Researcher: The target is a bacterial protein containing a DUF6933 domain, and the binder is a 75-residue minibinder.

Target sequence: MIIHCTQKLAAKLPDVSAAPLAENSPLGSWHAHLYTYDRRQCVMFCHDASRYCLFLAGLVKADFAELGRLHRELFLATLIALNVPPTLLGRLTLALGPVQFDRNTNRSVLGSLRTADIDLSWLIQDLHVLDCNPVAVALELNERLTSVKGKYFFPAKEMLGRIHDLGGKDR

Starting binder: DRNELRKLYLEGRKRVKKIYEKIDKLDDSEKEAAIKELEKMVEKIKDLSSSDSDKEFKAAAKRNLKMMLDILKEN

Modelled complex:
């Protein structure tokens, strides 16, 4: 599973491909960007196809070395909160494979990250970034109405539909 | 000011979500009522602070409302 990193984020990561990687996972790729909130290093992820977002706050050097694991753990935790069955989560994890990073960004998804950043700032305005529950923040972010190429959707519903379609194919 | 704009942003998000969940079940009268409601919310946001520093935040607060208006008027 490929995460396309901006230059600022890639500079923090120990192992980023210089060449574009081929995406073979069934959900497709993600984008990620480095942010500073309340003087803390933070990362937002955006799924290319569904615009599903995840937000991690208060990252130190050791966390950047494990960013793929942290992304997977938060993603799965949000799906549990959305009532995805455990058997489907197990199948999904195997199908997604290991996280890899490159620098091959797409301007449309980067635009969605910028828009999601504005939504995030409204959602956490009254909290220090380290006091935010990352699962709760993701659930709120993904209830935003989104437009891509004239199509309107909610990222949570779009992601869940894609996950259930993968489960249905195995029947 | 920003607090009021944030309140309208959050209210707008909740209302847009509720309308979208029912979108295929709305009759013409219900669609017209939803359009009028969302247009009124857009006008409330426009009537708030006119400072240049608030322009981006006002645009974000209106974005979800305007997208839902496009959907309702397309159908």
């Amino acid at each position: 599973m490929i995460i396309h990193c901006t230059q600022k984020l890639a500079a923090k990561l120990p192992d980023v491909s210089a060449a574009p990687l081929a995406e073979n996972s069934p959900l497709g790729s993600w984008h990620a960007h480095l942010y500073t909130y309340d003087r803390r290093q933070c990362v937002m992820f955006c799924h290319d196809a569904s615009r599903y977002c995840l937000f991690l706050a208060g990252l130190v050097k050791a966390d950047f070395a494990e960013l793929g694991r942290l992304h997977r753990e938060l993603f799965l935790a949000t799906l549990i909160a959305l009532n995805v069955p455990p058997t489907l989560l197990g199948r999904l994890t195997l199908a997604l494979g290991p996280v890899q990073f490159d620098r091959n960004t797409n301007r449309s998804v980067l635009g969605s990250l910028r828009t999601a950043d504005i939504d995030l700032s409204w959602l956490i305005q009254d909290l220090h970034v380290l006091d935010c529950n990352p699962v709760a923040v993701a659930l709120e972010l993904n209830e935003r109405l989104t437009s891509v190429k004239g199509k309107y959707f909610f990222p949570a519903k779009e992601m869940l539909g894609r996950i259930h379609d993968l489960g249905g194919k195995d029947r | 000011d920003r607090n009021e704009l944030r309140k309208l942003y959050l209210e707008g998000r909740k209302r847009v979500k509720k309308i979208y969940e029912k979108i295929d079940k709305l009759d013409d009268s219900e669609k017209e009522a939803a359009i009028k409601e969302l247009e009124k919310m857009v006008e409330k946001i426009k009537d708030l602070s006119s400072s240049d520093s608030d322009k981006e935040f006002k645009a974000a607060a209106k974005r979800n409302l305007k997208m839902m208006l496009d959907i309702l008027k397309e159908n």

Where do they meet?

Modeller: Binder helices 1 and 3 lie across a site running from the target's helical I118, D119 and W122 to a loop and strand region around L145 and Y152. Residues numbered above 100 are the target's, and the rest are the binder's. All structures and binding outcomes here are computed, and none is measured.

Researcher: Call the best design so far the template. What happens to the starting one with L5I, R6L, V16S and K17E?

Modeller: Predicted affinity decreases sharply, and the candidate finds no reliable placement. These helix 1 positions cover both ends of the site in the template: L5 and R6 lie against W122, R6 pairs with D126, V16 touches L145, and K17 pairs with E143. Removing both positive charges and putting an acid near E143 plausibly hurts, though no single mutation is isolated.

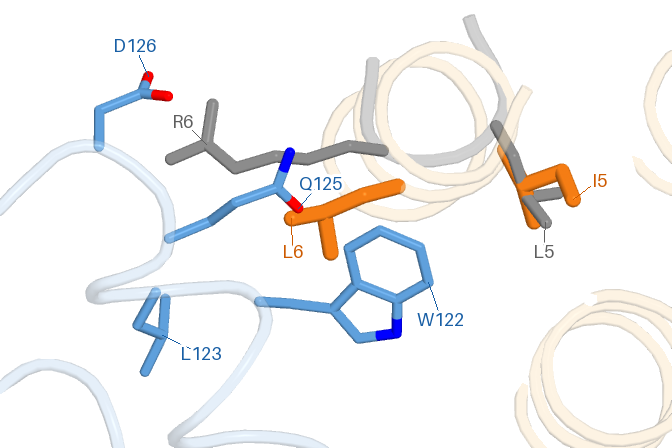
R6L and L5I, overlaid on the template's pose near W122 and D126, with old side chains gray, new ones orange and target residues blue. Throughout, dashed lines are the polar contacts of just the one model drawn; the text follows the consensus of the predictions, so the two can differ.

Researcher: How about Y9N, L10I, R13H and M67Q?

Modeller: There is a large decrease in predicted affinity, again without a dependable pose. Y9 lies against D119 and W122, R13 pairs with E140, and M67 covers L145, S147 and Y152, while L10 only grazes L123. Trading an aromatic ring, a charge and a hydrophobic chain for polar groups may remove too much at once.

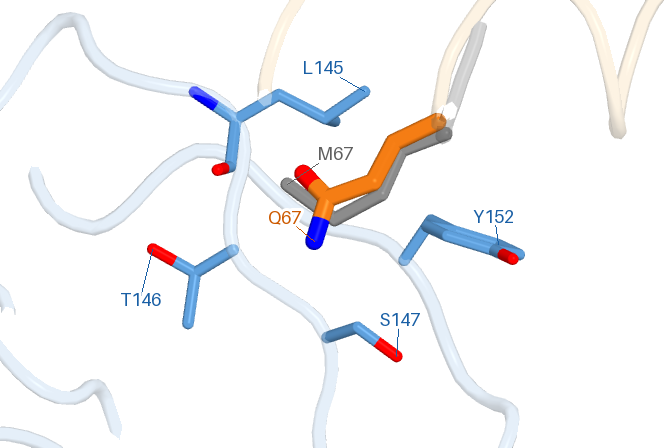
M67Q beside target L145, S147 and Y152.

Researcher: What do Y20W and F57H do?

Modeller: Predicted affinity increases, and this candidate becomes the template. On helix 1, Y20 reaches only F154, whereas the larger tryptophan also covers L145 and Y152. On helix 3, histidine keeps the phenylalanine's contact with W122 and adds a hydrogen bond to S121. Either could be responsible.

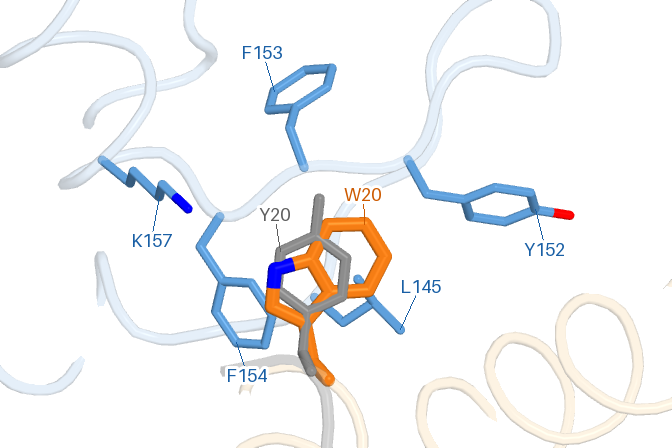
Y20W with target L145, Y152 and F154.

Researcher: And R6Q, Y9T, A60P and R63L?

Modeller: That set decreases predicted affinity steeply. Q6 still hydrogen bonds to the target backbone but lacks arginine's packing and its salt bridge to D126. T9 loses hold of D119 and W122, and L63 gives up a salt bridge to D119. P60 touches more of the target than alanine does, but proline probably strains helix 3, and nearby H57 loses S121 and W122.

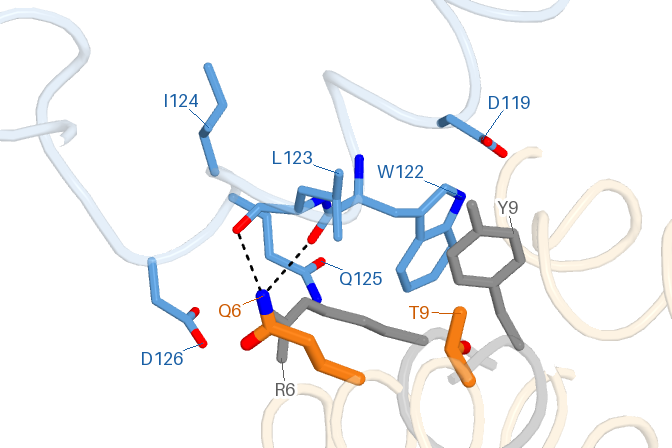
R6Q and Y9T near target D119, W122 and D126.

Researcher: What comes of Y9F with N64E?

Modeller: An increase in predicted affinity, so both join the template. F9 gives up tyrosine's hydrogen bond to D119 but keeps a ring against W122. Where N64 only brushes R144 and L145, the longer glutamate rests against both and hydrogen bonds to the L145 backbone. It sits near the like-charged D119, a cost that R13, now paired with D119, may soften.

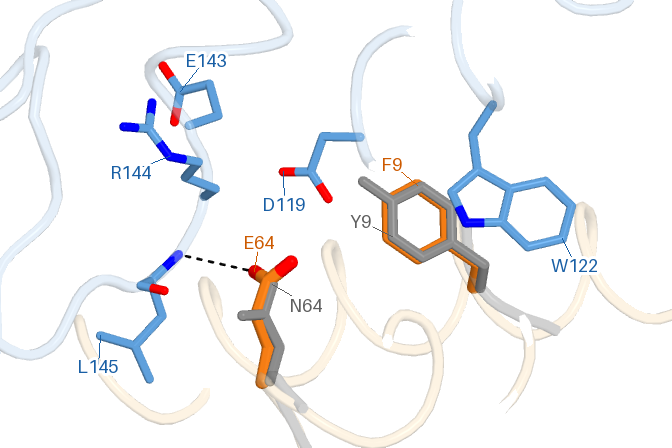
Y9F and N64E among target D119, W122, R144 and L145.

Researcher: What about R13K alone?

Modeller: Predicted affinity increases, and K13 is carried forward. The contacts don't explain it. Arginine pairs with D119, bonds to the E140 backbone and lies against R144, while lysine only skims D119, E143 and R144. Neighbouring K17 also loses its packing against E143.

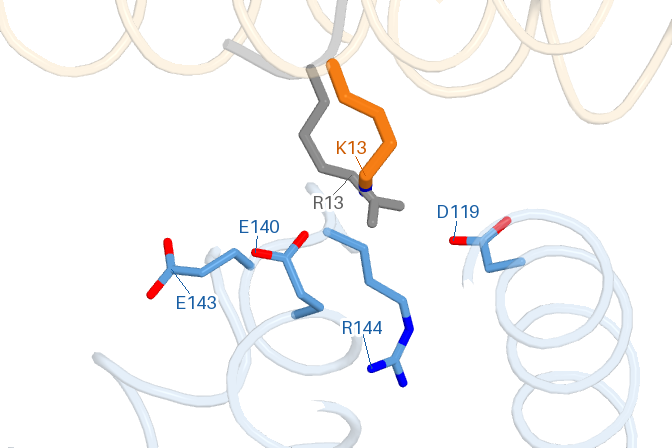
R13K near target D119, E140, E143 and R144.

Researcher: How does a candidate with R2K and I71Y fare?

Modeller: Predicted affinity is essentially unchanged, so the template stays. Position 2 is at the fringe, near Q125, with either side chain. Y71 touches Y152 just as isoleucine does, and W20 slips off L145, so the extra bulk seems to add nothing.

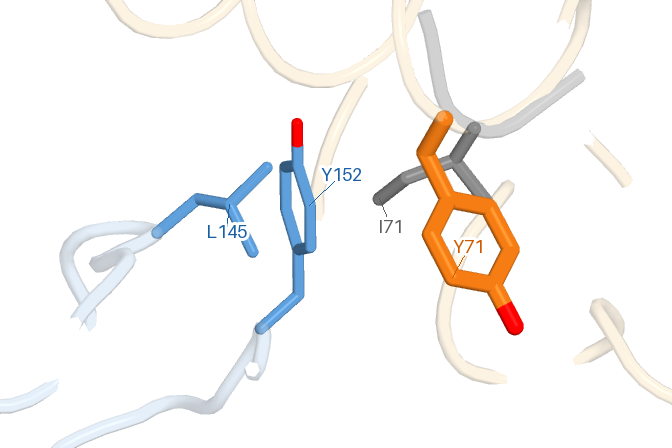
I71Y beside target L145 and Y152.

Researcher: And R6K together with E64K?

Modeller: Here predicted affinity decreases greatly. K6 keeps arginine's contacts with W122 and Q125 and pairs with D126, so suspicion falls more on position 64. K64 forms a salt bridge with D119 but abandons R144 and L145, while R63 loses D119 and W20 loses L145. The new charge pair may simply displace more useful contacts.

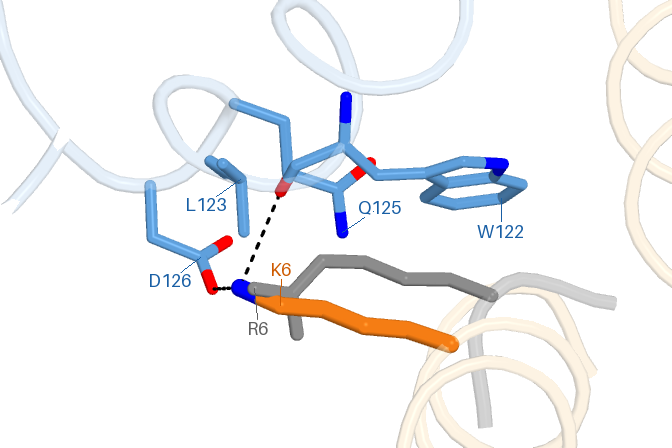
R6K beside target W122, Q125 and D126.

Researcher: What follows from R2H, F9Q, K17R and M67F?

Modeller: Predicted affinity decreases. H2 gains a hydrogen bond to Q125, and F67 covers the same residues as methionine. However, Q9 retains W122 without an aromatic ring and loses D119, and R17 exchanges lysine's E143 salt bridge and F154 contact for a backbone hydrogen bond. Those losses may outweigh the gain.

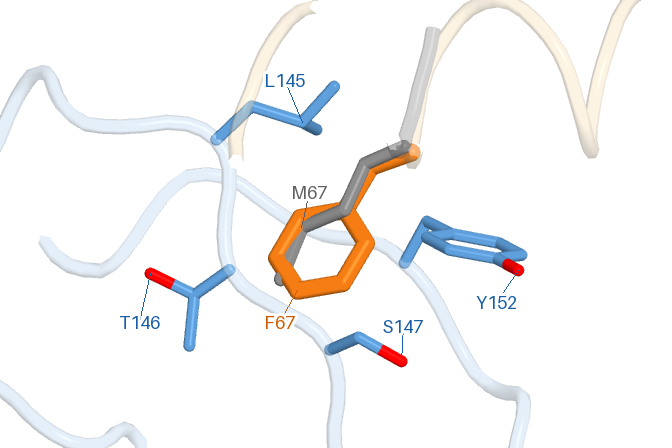
M67F against target L145, T146, S147 and Y152.

Researcher: What about E32A and E64Q?

Modeller: They leave predicted affinity about level, and neither is kept. Position 32, on helix 2, stays clear of the target. Q64 preserves glutamate's contacts with R144 and L145, including the backbone hydrogen bond, without the repulsion from D119. That suggests reach and hydrogen bonding matter more here than negative charge.

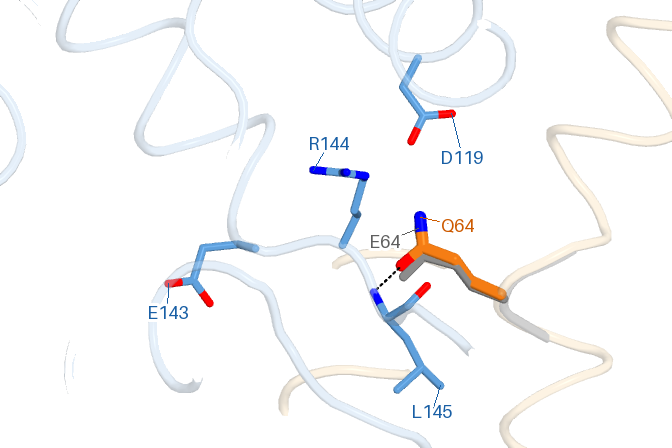
E64Q near target D119, R144 and L145.

Researcher: And R63E with E64D?

Modeller: The decrease in predicted affinity is large. R63 touches T115 and pairs with D119, but glutamate there has no lasting contact and is probably repelled. D64, a carbon shorter than glutamate, hardly reaches R144 and L145 and loses the backbone hydrogen bond.

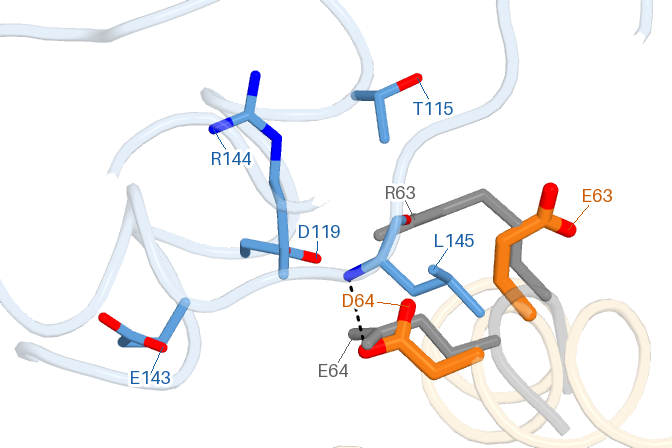
E64D and R63E near target T115, D119, R144 and L145.

Researcher: How do L5M, S49N, M67N and I71V turn out?

Modeller: Together they increase predicted affinity and form the new template. M5 and V71 keep their predecessors' contacts with W122 and Y152, and loop position 49 remains away from the target. N67 gives up T146 and S147 but still touches L145 and Y152, adding a hydrogen bond to the L145 backbone. D70 also engages Y152. These polar contacts may explain the gain, though the credit can't be divided.

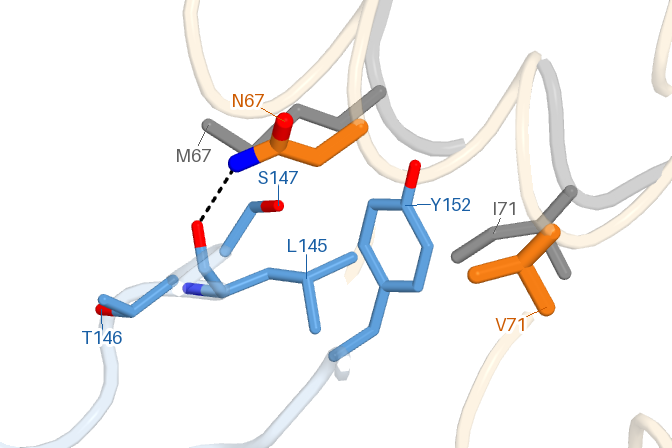
M67N and I71V beside target L145 and Y152.

Researcher: What does D70N do?

Modeller: Predicted affinity holds steady, and D70 stays. Both side chains lie against Y152 and hydrogen bond to it, so the charge appears dispensable.

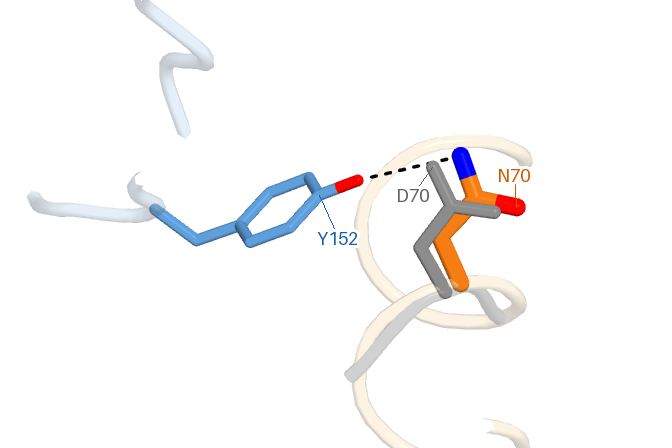
D70N beside target Y152.

Researcher: And K7G plus A61T?

Modeller: Predicted affinity decreases, even though T61 hydrogen bonds to W122 where alanine simply rests against it. Position 7 makes no lasting target contact either way. Glycine and threonine both favor a helix less than the residues they replace, which could be the cost.

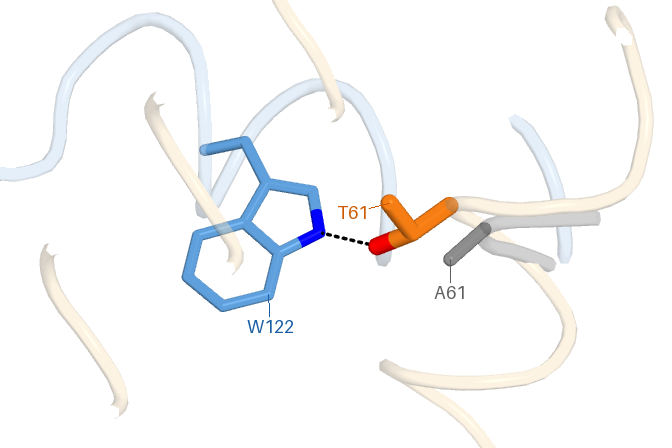
A61T beside target W122.

Researcher: What about K66E?

Modeller: No real change in predicted affinity, and the template stands. Neither side chain at this helix 3 position engages the target, which probably explains why the charge reversal is tolerated.

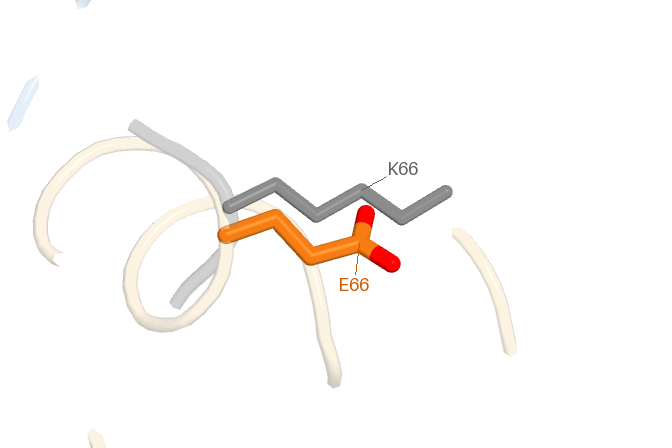
K66E, with no target residue close enough to draw.

Researcher: How about R6I, W20F, R63E and E64A?

Modeller: Predicted affinity decreases sharply, and the binder shifts on the target. I6 still touches W122 but loses arginine's backbone hydrogen bond, Q125 and D126. The smaller F20 keeps Y152 but lets go of L145 and F154. E63 and A64 make no lasting contact, forfeiting D119, R144 and L145. The losses span the whole site.

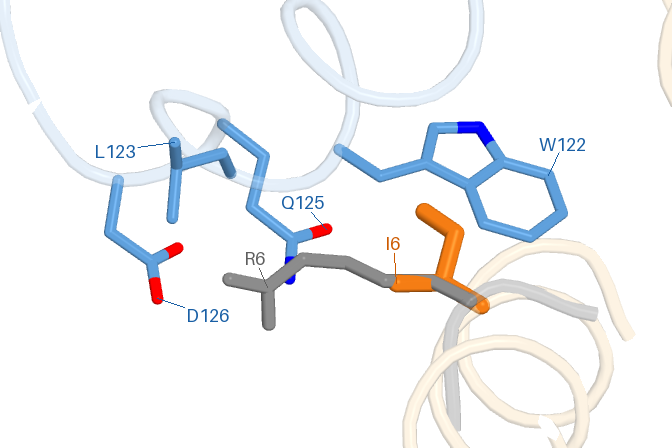
R6I near target W122, Q125 and D126.

Researcher: And R6K, F9R, L10I and K17Q?

Modeller: Predicted affinity decreases heavily, with no trustworthy pose to inspect. In the template, R6 grips W122 and D126, F9 lies against D119 and W122, L10 skims L123, and K17 pairs with E143. Losing the ring at 9 and the charge at 17 are plausible causes, but the mutations can't be separated.

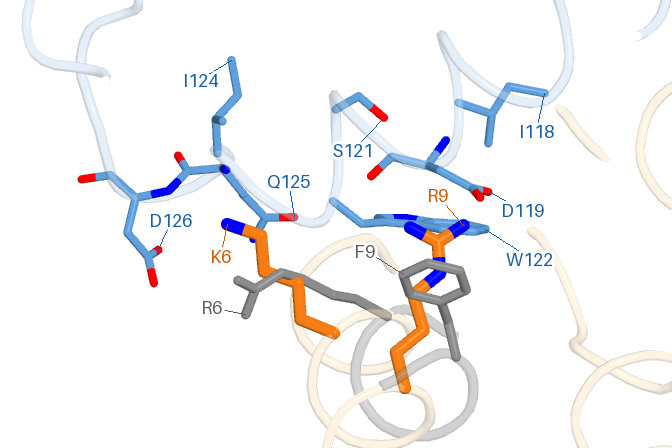
F9R and R6K overlaid on the template's pose near target D119, W122 and D126.

Researcher: Which design is best overall?

Modeller: The template carrying L5M, Y9F, R13K, Y20W, S49N, F57H, N64E, M67N and I71V. Its predicted affinity is far above the starting design's, and its interface is modelled with confidence.

Final binder: DRNEMRKLFLEGKKRVKKIWEKIDKLDDSEKEAAIKELEKMVEKIKDLNSSDSDKEHKAAAKRELKNMLDVLKEN

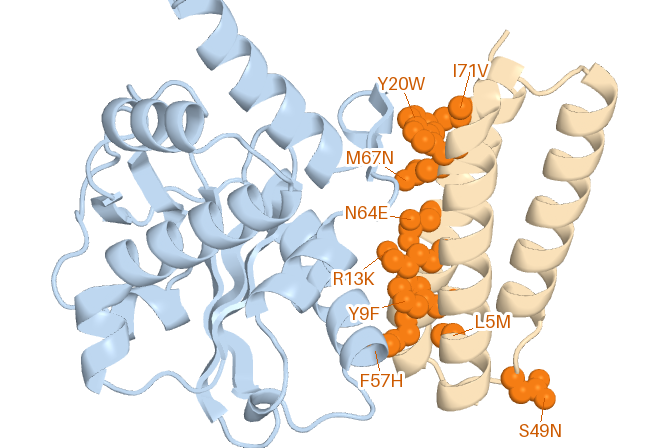
The final complex, with the target pale blue, the binder pale orange and side chains that differ from the start as orange spheres.

Researcher: So what does this target want from a binder?

Modeller: The predictions favor covering two hydrophobic patches. Around W122 and I118, that means an aromatic ring at 9, supported by M5, H57 and small alanines at 60 and 61. Around L145, Y152 and F154, it means a large ring such as W20, with V16, M68 and V71 alongside.

They also favor positive R6, K17 and R63 facing D126, E143 and D119, and lysine over arginine at 13. The L145 backbone suits hydrogen-bonding partners: glutamate or glutamine at 64, and asparagine at 67. Either aspartate or asparagine at 70 serves Y152.

The designs with lower predicted affinity suggest avoiding a nonaromatic residue at 9, replacements for R6, K17 or R63, a short or positive side chain at 64, and helix-weakening residues. Those changes all come in groups, so each warning is an inference.